Student: The target is a DUF6916 domain-containing protein from Methylococcaceae, possibly just one domain of it.

Its sequence is: MTTTLDFFTPHLDTVFTAVLDGDLLFPLTLFEAGALPSHPYPGQVRAPFQLRFRGENTIFLHQRIHRLRHEALGELEIFLVPIGEEAGRFIYQAVYN

The starting minibinder, 80 residues long, is: GVSRETIEKFVEKIKELFKLFGISISFLEKEVEEKPSPNFAYIVYIRAAEEKDSDVYYDGAVGFDENLEIIEFNWIEQEQ

Predicted structure:
Amino acid sequence: MTTTLDFFTPHLDTVFTAVLDGDLLFPLTLFEAGALPSHPYPGQVRAPFQLRFRGENTIFLHQRIHRLRHEALGELEIFLVPIGEEAGRFIYQAVYN
Amino acid sequence: GVSRETIEKFVEKIKELFKLFGISISFLEKEVEEKPSPNFAYIVYIRAAEEKDSDVYYDGAVGFDENLEIIEFNWIEQEQ
Repeated sequence: MTTTLDFFTPHLDTVFTAVLDGDLLFPLTLFEAGALPSHPYPGQVRAPFQLRFRGENTIFLHQRIHRLRHEALGELEIFLVPIGEEAGRFIYQAVYN
Repeated sequence: GVSRETIEKFVEKIKELFKLFGISISFLEKEVEEKPSPNFAYIVYIRAAEEKDSDVYYDGAVGFDENLEIIEFNWIEQEQ
């Protein structure tokens, strides 16, 4: 299965709920989804893209693969990297190279 | 645990992957998570760089199946 940018773009500004230890549910909002510069190589199966999520600064998600649930997309495993904080919310990036 | 031979295979596959993107990795730190979910036999978390003291490094995760083939990869470029 190949995940592409078009898989996410219909769901901009919707909630992807992170499932944390002890089944604690923590909402993240997907607020950015965009293409990245292409670096073609043999066997490439997708154009590269990035996503950005934000969540309240009450919980900090460490850099790792996180389990996210979305009402339309089901359960996803996404490598999230904290990249900053804005207006009381932490910002996380996912890159699909 | 994971055998030395298996770890050496992870390193080989990850370096080959970076070469497809034009990146020659000579520094690679790794942490292996065995069978974290039904989709992966292994997840290898990495910090990679072209050289040990590079200003640029890559933090990521590489997913392997039970045959030690890469089935997913994600990384971001970071600067020191």

What is the site like?

Tutor: Target strands present hydrophobic I65, F79, V81 and V95 alongside charged R64 and E77, while loops supply Y41, R46, Q63 and the terminal N97. All structures and binding changes here are computed predictions, not laboratory measurements. Each mutant is built on and compared with the baseline, the best design so far.

Student: In binder strand 4, Q78 only grazes target Q63 and V81. What does the swap Q78R do?

Tutor: It is predicted to improve binding and joins the baseline. Arginine hydrogen-bonds to target Q63, probably helped by its longer reach.

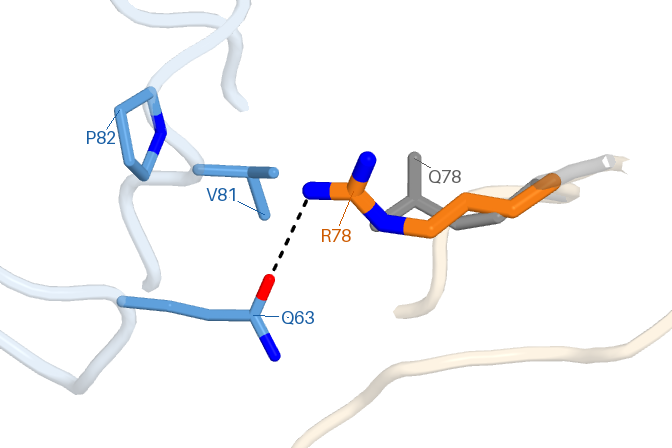
Q78R is shown with the old side chain gray, the new one orange, and target Q63, V81 and P82 blue. Here and below, any dashes link polar atoms that lie close in one sampled model; a bond that most other predictions lack is treated as absent in the text.

Student: F21, in helix 1, rests against target Y41 and N97. What about F21S?

Tutor: This mutant is predicted to impair binding severely. Serine hardly reaches target Y41, suggesting that the ring provides useful packing.

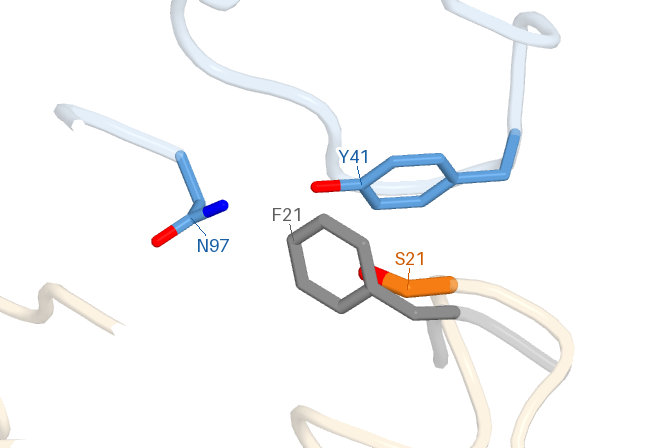
F21S is shown with target Y41 and N97.

Student: Its neighbour L20 also lies against target Y41. How does L20F fare?

Tutor: Predicted binding is greatly impaired. No reliable bound arrangement emerges, so crowding by the larger ring is only a guess.

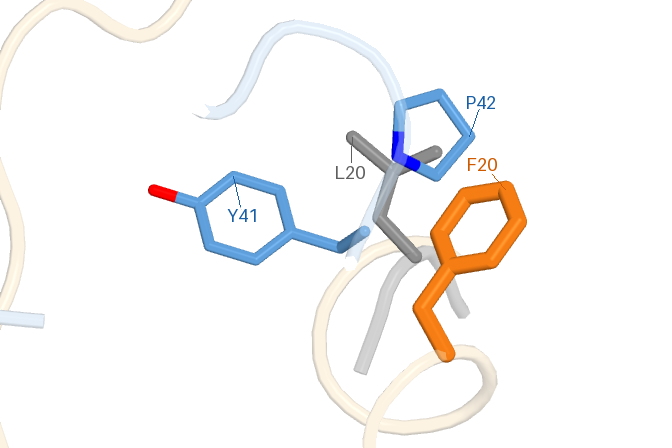
L20F appears beside target Y41 and P42.

Student: What if R78M replaces the arginine that hydrogen-bonds to target Q63?

Tutor: That is predicted to impair binding, so R78 stays. Methionine leans on target V81, and binder I76 gains contact with target Q93, but these apparently cannot replace the hydrogen bond or charge.

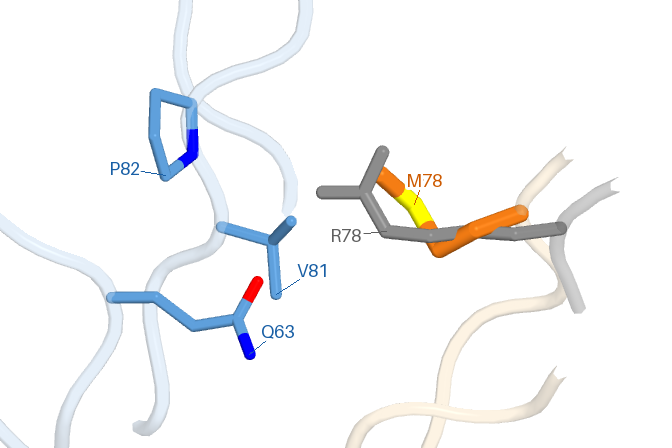
R78M is drawn with target Q63, V81 and P82.

Student: Loop residue F40 touches target E77, and I76 in strand 4 meets target V81 and V95. What about F40Y with I76V?

Tutor: Together they are predicted to improve binding, and both carry forward. Each keeps the same partners, so the contacts neither explain the gain nor show which swap matters.

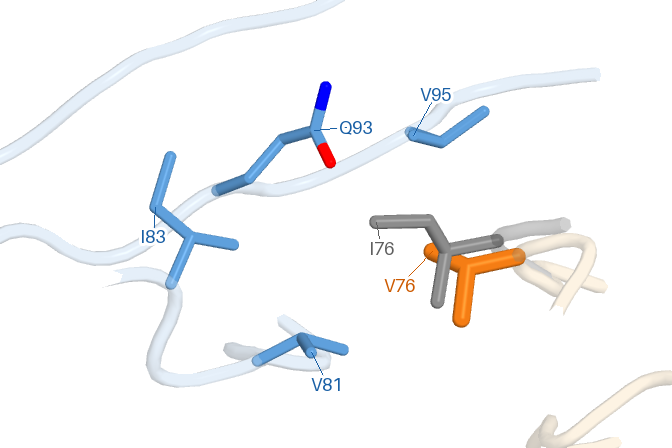
I76V is shown among target V81, I83, Q93 and V95.

Student: E33, in strand 1, forms a salt bridge with target R64. What happens when E33R reverses its charge?

Tutor: Predicted binding is essentially unchanged, and the baseline keeps E33. Arginine finds no lasting partner, so the bridge seems dispensable, as solvent-exposed ones often are.

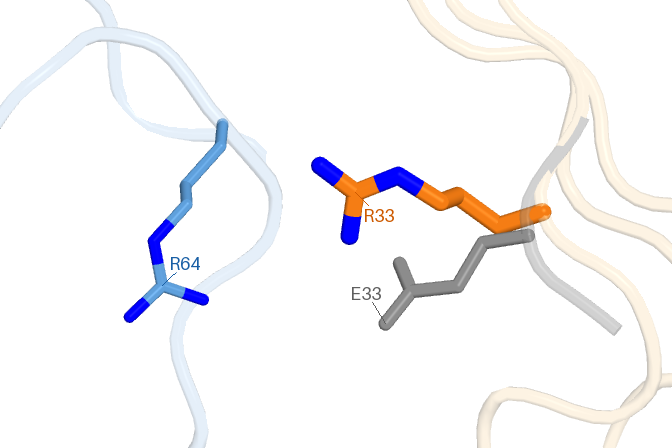
E33R appears with target R64.

Student: A61, in strand 3, sits against target I65 and F79. And A61P?

Tutor: It is predicted to impair binding sharply, leaving the binder's placement uncertain. Proline lacks a backbone NH and may distort the strand.

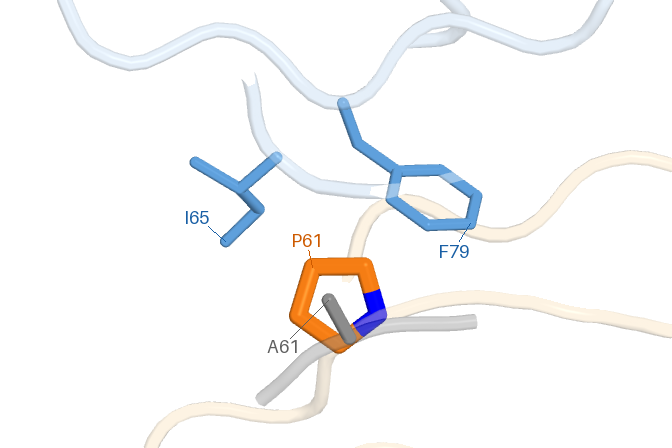
A61P is drawn beside target I65 and F79.

Student: F21 contacts target Y41 and N97, while V76 contacts target V81 and V95. How do F21P and V76Q do together?

Tutor: The prediction is badly impaired binding. Proline retains only target Y41. Glutamine keeps both partners and hydrogen-bonds to target Q93, and binder W75 adds a bond to target N97. Losing the ring could account for this, as with F21S, but neither swap is isolated.

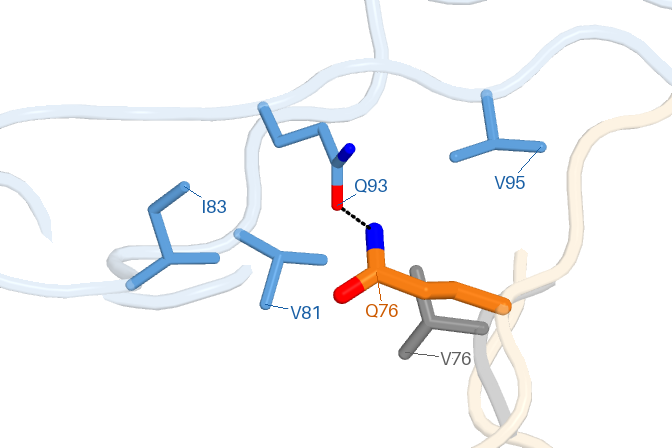
V76Q is shown among target V81, I83, Q93 and V95.

Student: D59, in strand 3, touches target Q63. What does D59N do?

Tutor: It is predicted to impair binding greatly. Asparagine still touches target Q63, so contacts offer no explanation, though the lost negative charge might.

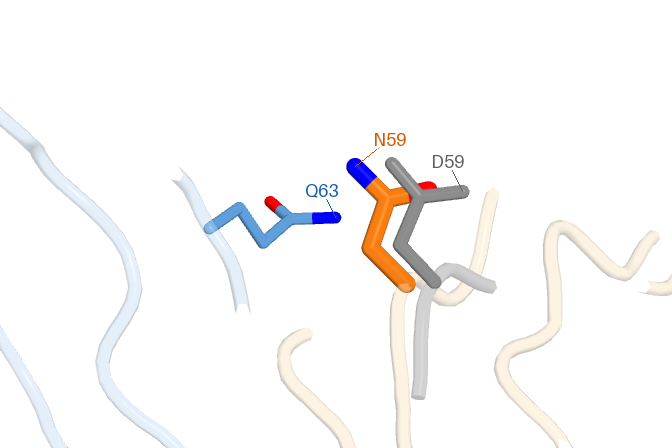
D59N appears beside target Q63.

Student: And D59M, at that same contact with target Q63?

Tutor: Again, predicted binding is severely impaired although the contact persists. Two different neutral replacements now point toward charge mattering.

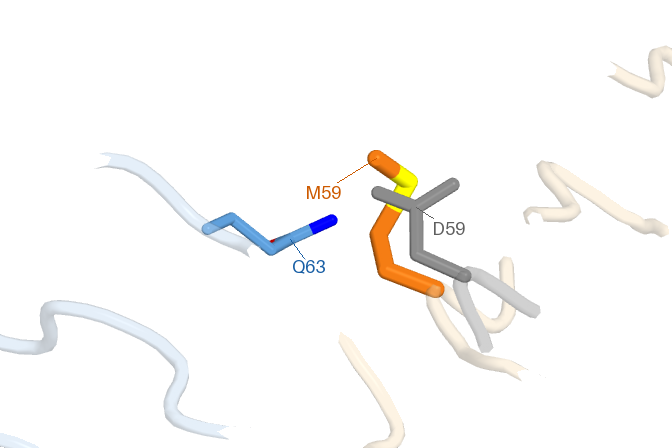
D59M appears beside target Q63.

Student: I43, in strand 2, rests on target I65. What about I43V?

Tutor: The swap is predicted to improve binding and enters the baseline. Valine still meets target I65, so the cause is unclear; perhaps the shorter side chain fits more comfortably.

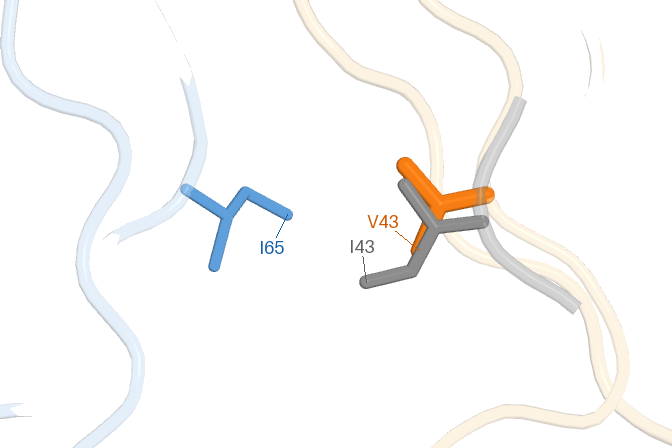
I43V is drawn with target I65.

Student: F10, in helix 1, has no stable target contact, and L20 touches target Y41. F73, in strand 4, touches target N97 and hydrogen-bonds through its backbone to target R46. What about F10L, L20P and F73Y combined?

Tutor: Predicted binding improves, and all three are kept. L10 still has no stable contact, and P20 stays against target Y41. Y73 keeps the backbone bond, nestles against target V45, R46 and N97, and hydrogen-bonds to that asparagine's backbone. Binder E72 also gains contact with target Y96. Tyrosine is a plausible contributor, but the credit belongs to the trio.

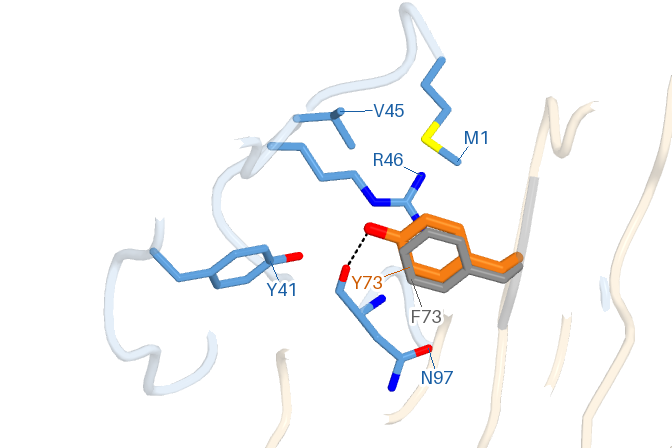
F73Y is shown with target Y41, V45, R46 and N97.

Student: Y73 has those contacts, Y40 touches target E77, and A61 meets target I65 and F79. How does a mutant with Y40F, A61I and Y73E fare?

Tutor: It is predicted to impair binding heavily. F40 loses steady contact, while I61 keeps its partners. E73 hydrogen-bonds to target Y41, R46 and N97, but of tyrosine's packing partners retains only N97. Binder W75 gains a bond to target N97, yet binder F21, N39 and V43 lose target N97, E77 and I65, respectively. The interface may shift, though no single swap can be blamed.

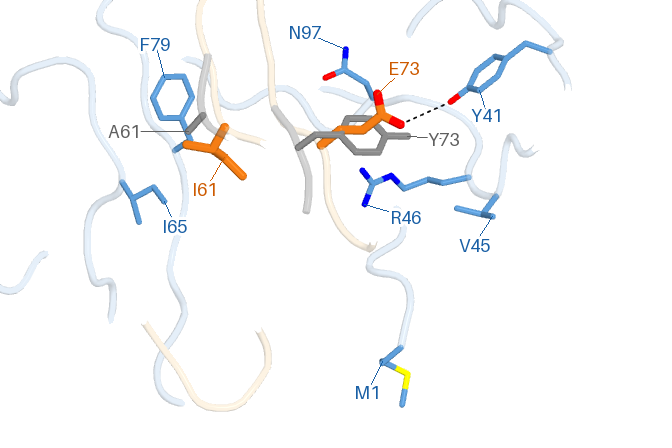
Y73E and A61I appear with target Y41, V45, R46, I65, F79 and N97.

Student: V76 sits against target V81 and V95. What does V76W do?

Tutor: Strongly impaired binding is predicted. Tryptophan adds target A94 to those partners, and binder N39 settles against target E77. However, binder E72 loses target Y96, and binder Y73 loses its packing with target V45 and R46. The bulk probably displaces strand 4.

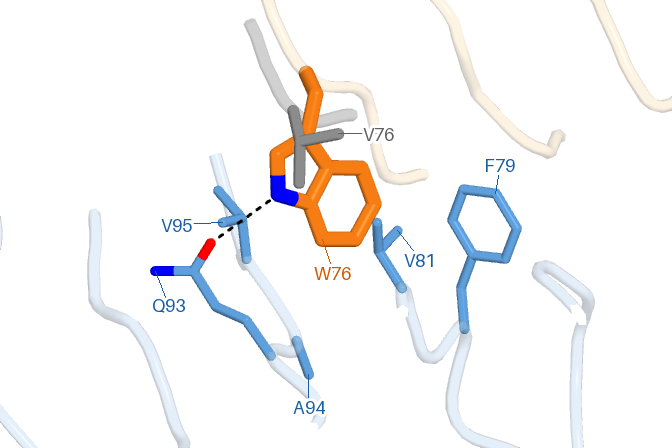
V76W is drawn among target F79, V81, Q93, A94 and V95.

Student: D59 now only brushes target Q63 and F79. What about D59E?

Tutor: Predicted binding holds about level, so D59 remains. Glutamate hydrogen-bonds to target Q63 without evident benefit. That it is tolerated, unlike asparagine or methionine on an earlier baseline, suggests a preference for negative charge.

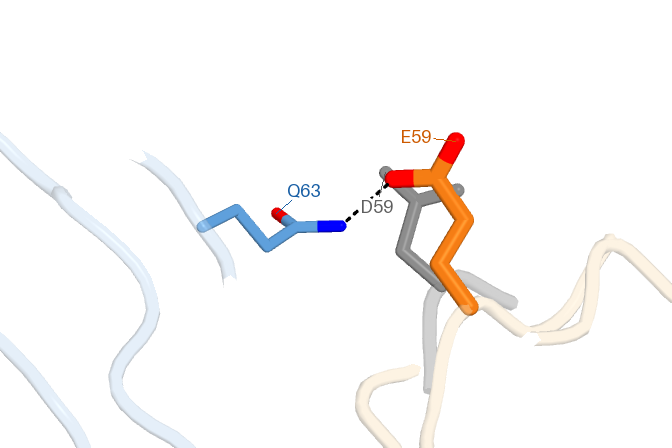
D59E appears beside target Q63.

Student: In strand 4, E72 forms a salt bridge with target R46 and touches target Y96. N74 meets target F79 and hydrogen-bonds to the backbone of target V95. What about E72M with N74L?

Tutor: The pair is predicted to impair binding drastically, with no trustworthy complex to inspect. These nonpolar side chains cannot make the bridge or the hydrogen bond, and either loss might be responsible.

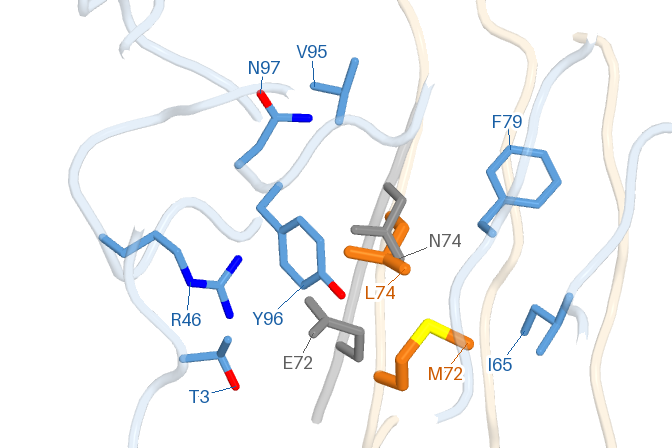
N74L and E72M are shown with target R46, F79, V95 and Y96.

Student: Which design is best overall?

Tutor: The baseline carrying F10L, L20P, F40Y, I43V, F73Y, I76V and Q78R, which together are predicted to improve binding greatly over the start, with a confidently modelled interface.

Its sequence is: GVSRETIEKLVEKIKELFKPFGISISFLEKEVEEKPSPNYAYVVYIRAAEEKDSDVYYDGAVGFDENLEIIEYNWVEREQ

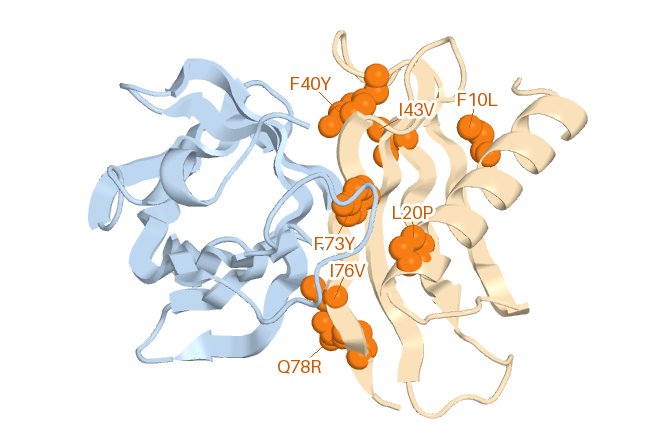
The whole complex shows the target pale blue and the binder pale orange, with side chains changed from the start as orange spheres.

Student: So what does this target want from a binder?

Tutor: The predictions favor a strand anchored along the target's C-terminal end. Binder E72 pairs with target R46, Y73 and W75 both pack and hydrogen-bond at target N97, and N74 bonds to the backbone of target V95.

They also favor compact hydrophobic side chains, binder V43, A61 and V76, over target I65, F79, V81 and V95, with binder Y45 adding aromatic packing and a hydrogen bond. Around these, the preferred binder has phenylalanine at 21, an acid at 59 and arginine at 78, while its S37 and N39 hydrogen-bond to target E77.

The predictions argue against phenylalanine at binder position 20, tryptophan at 76, proline at 61, losing the ring at 21, neutralizing 59, and making 72 and 74 nonpolar together. An extra contact at one position is no guarantee of a better interface overall.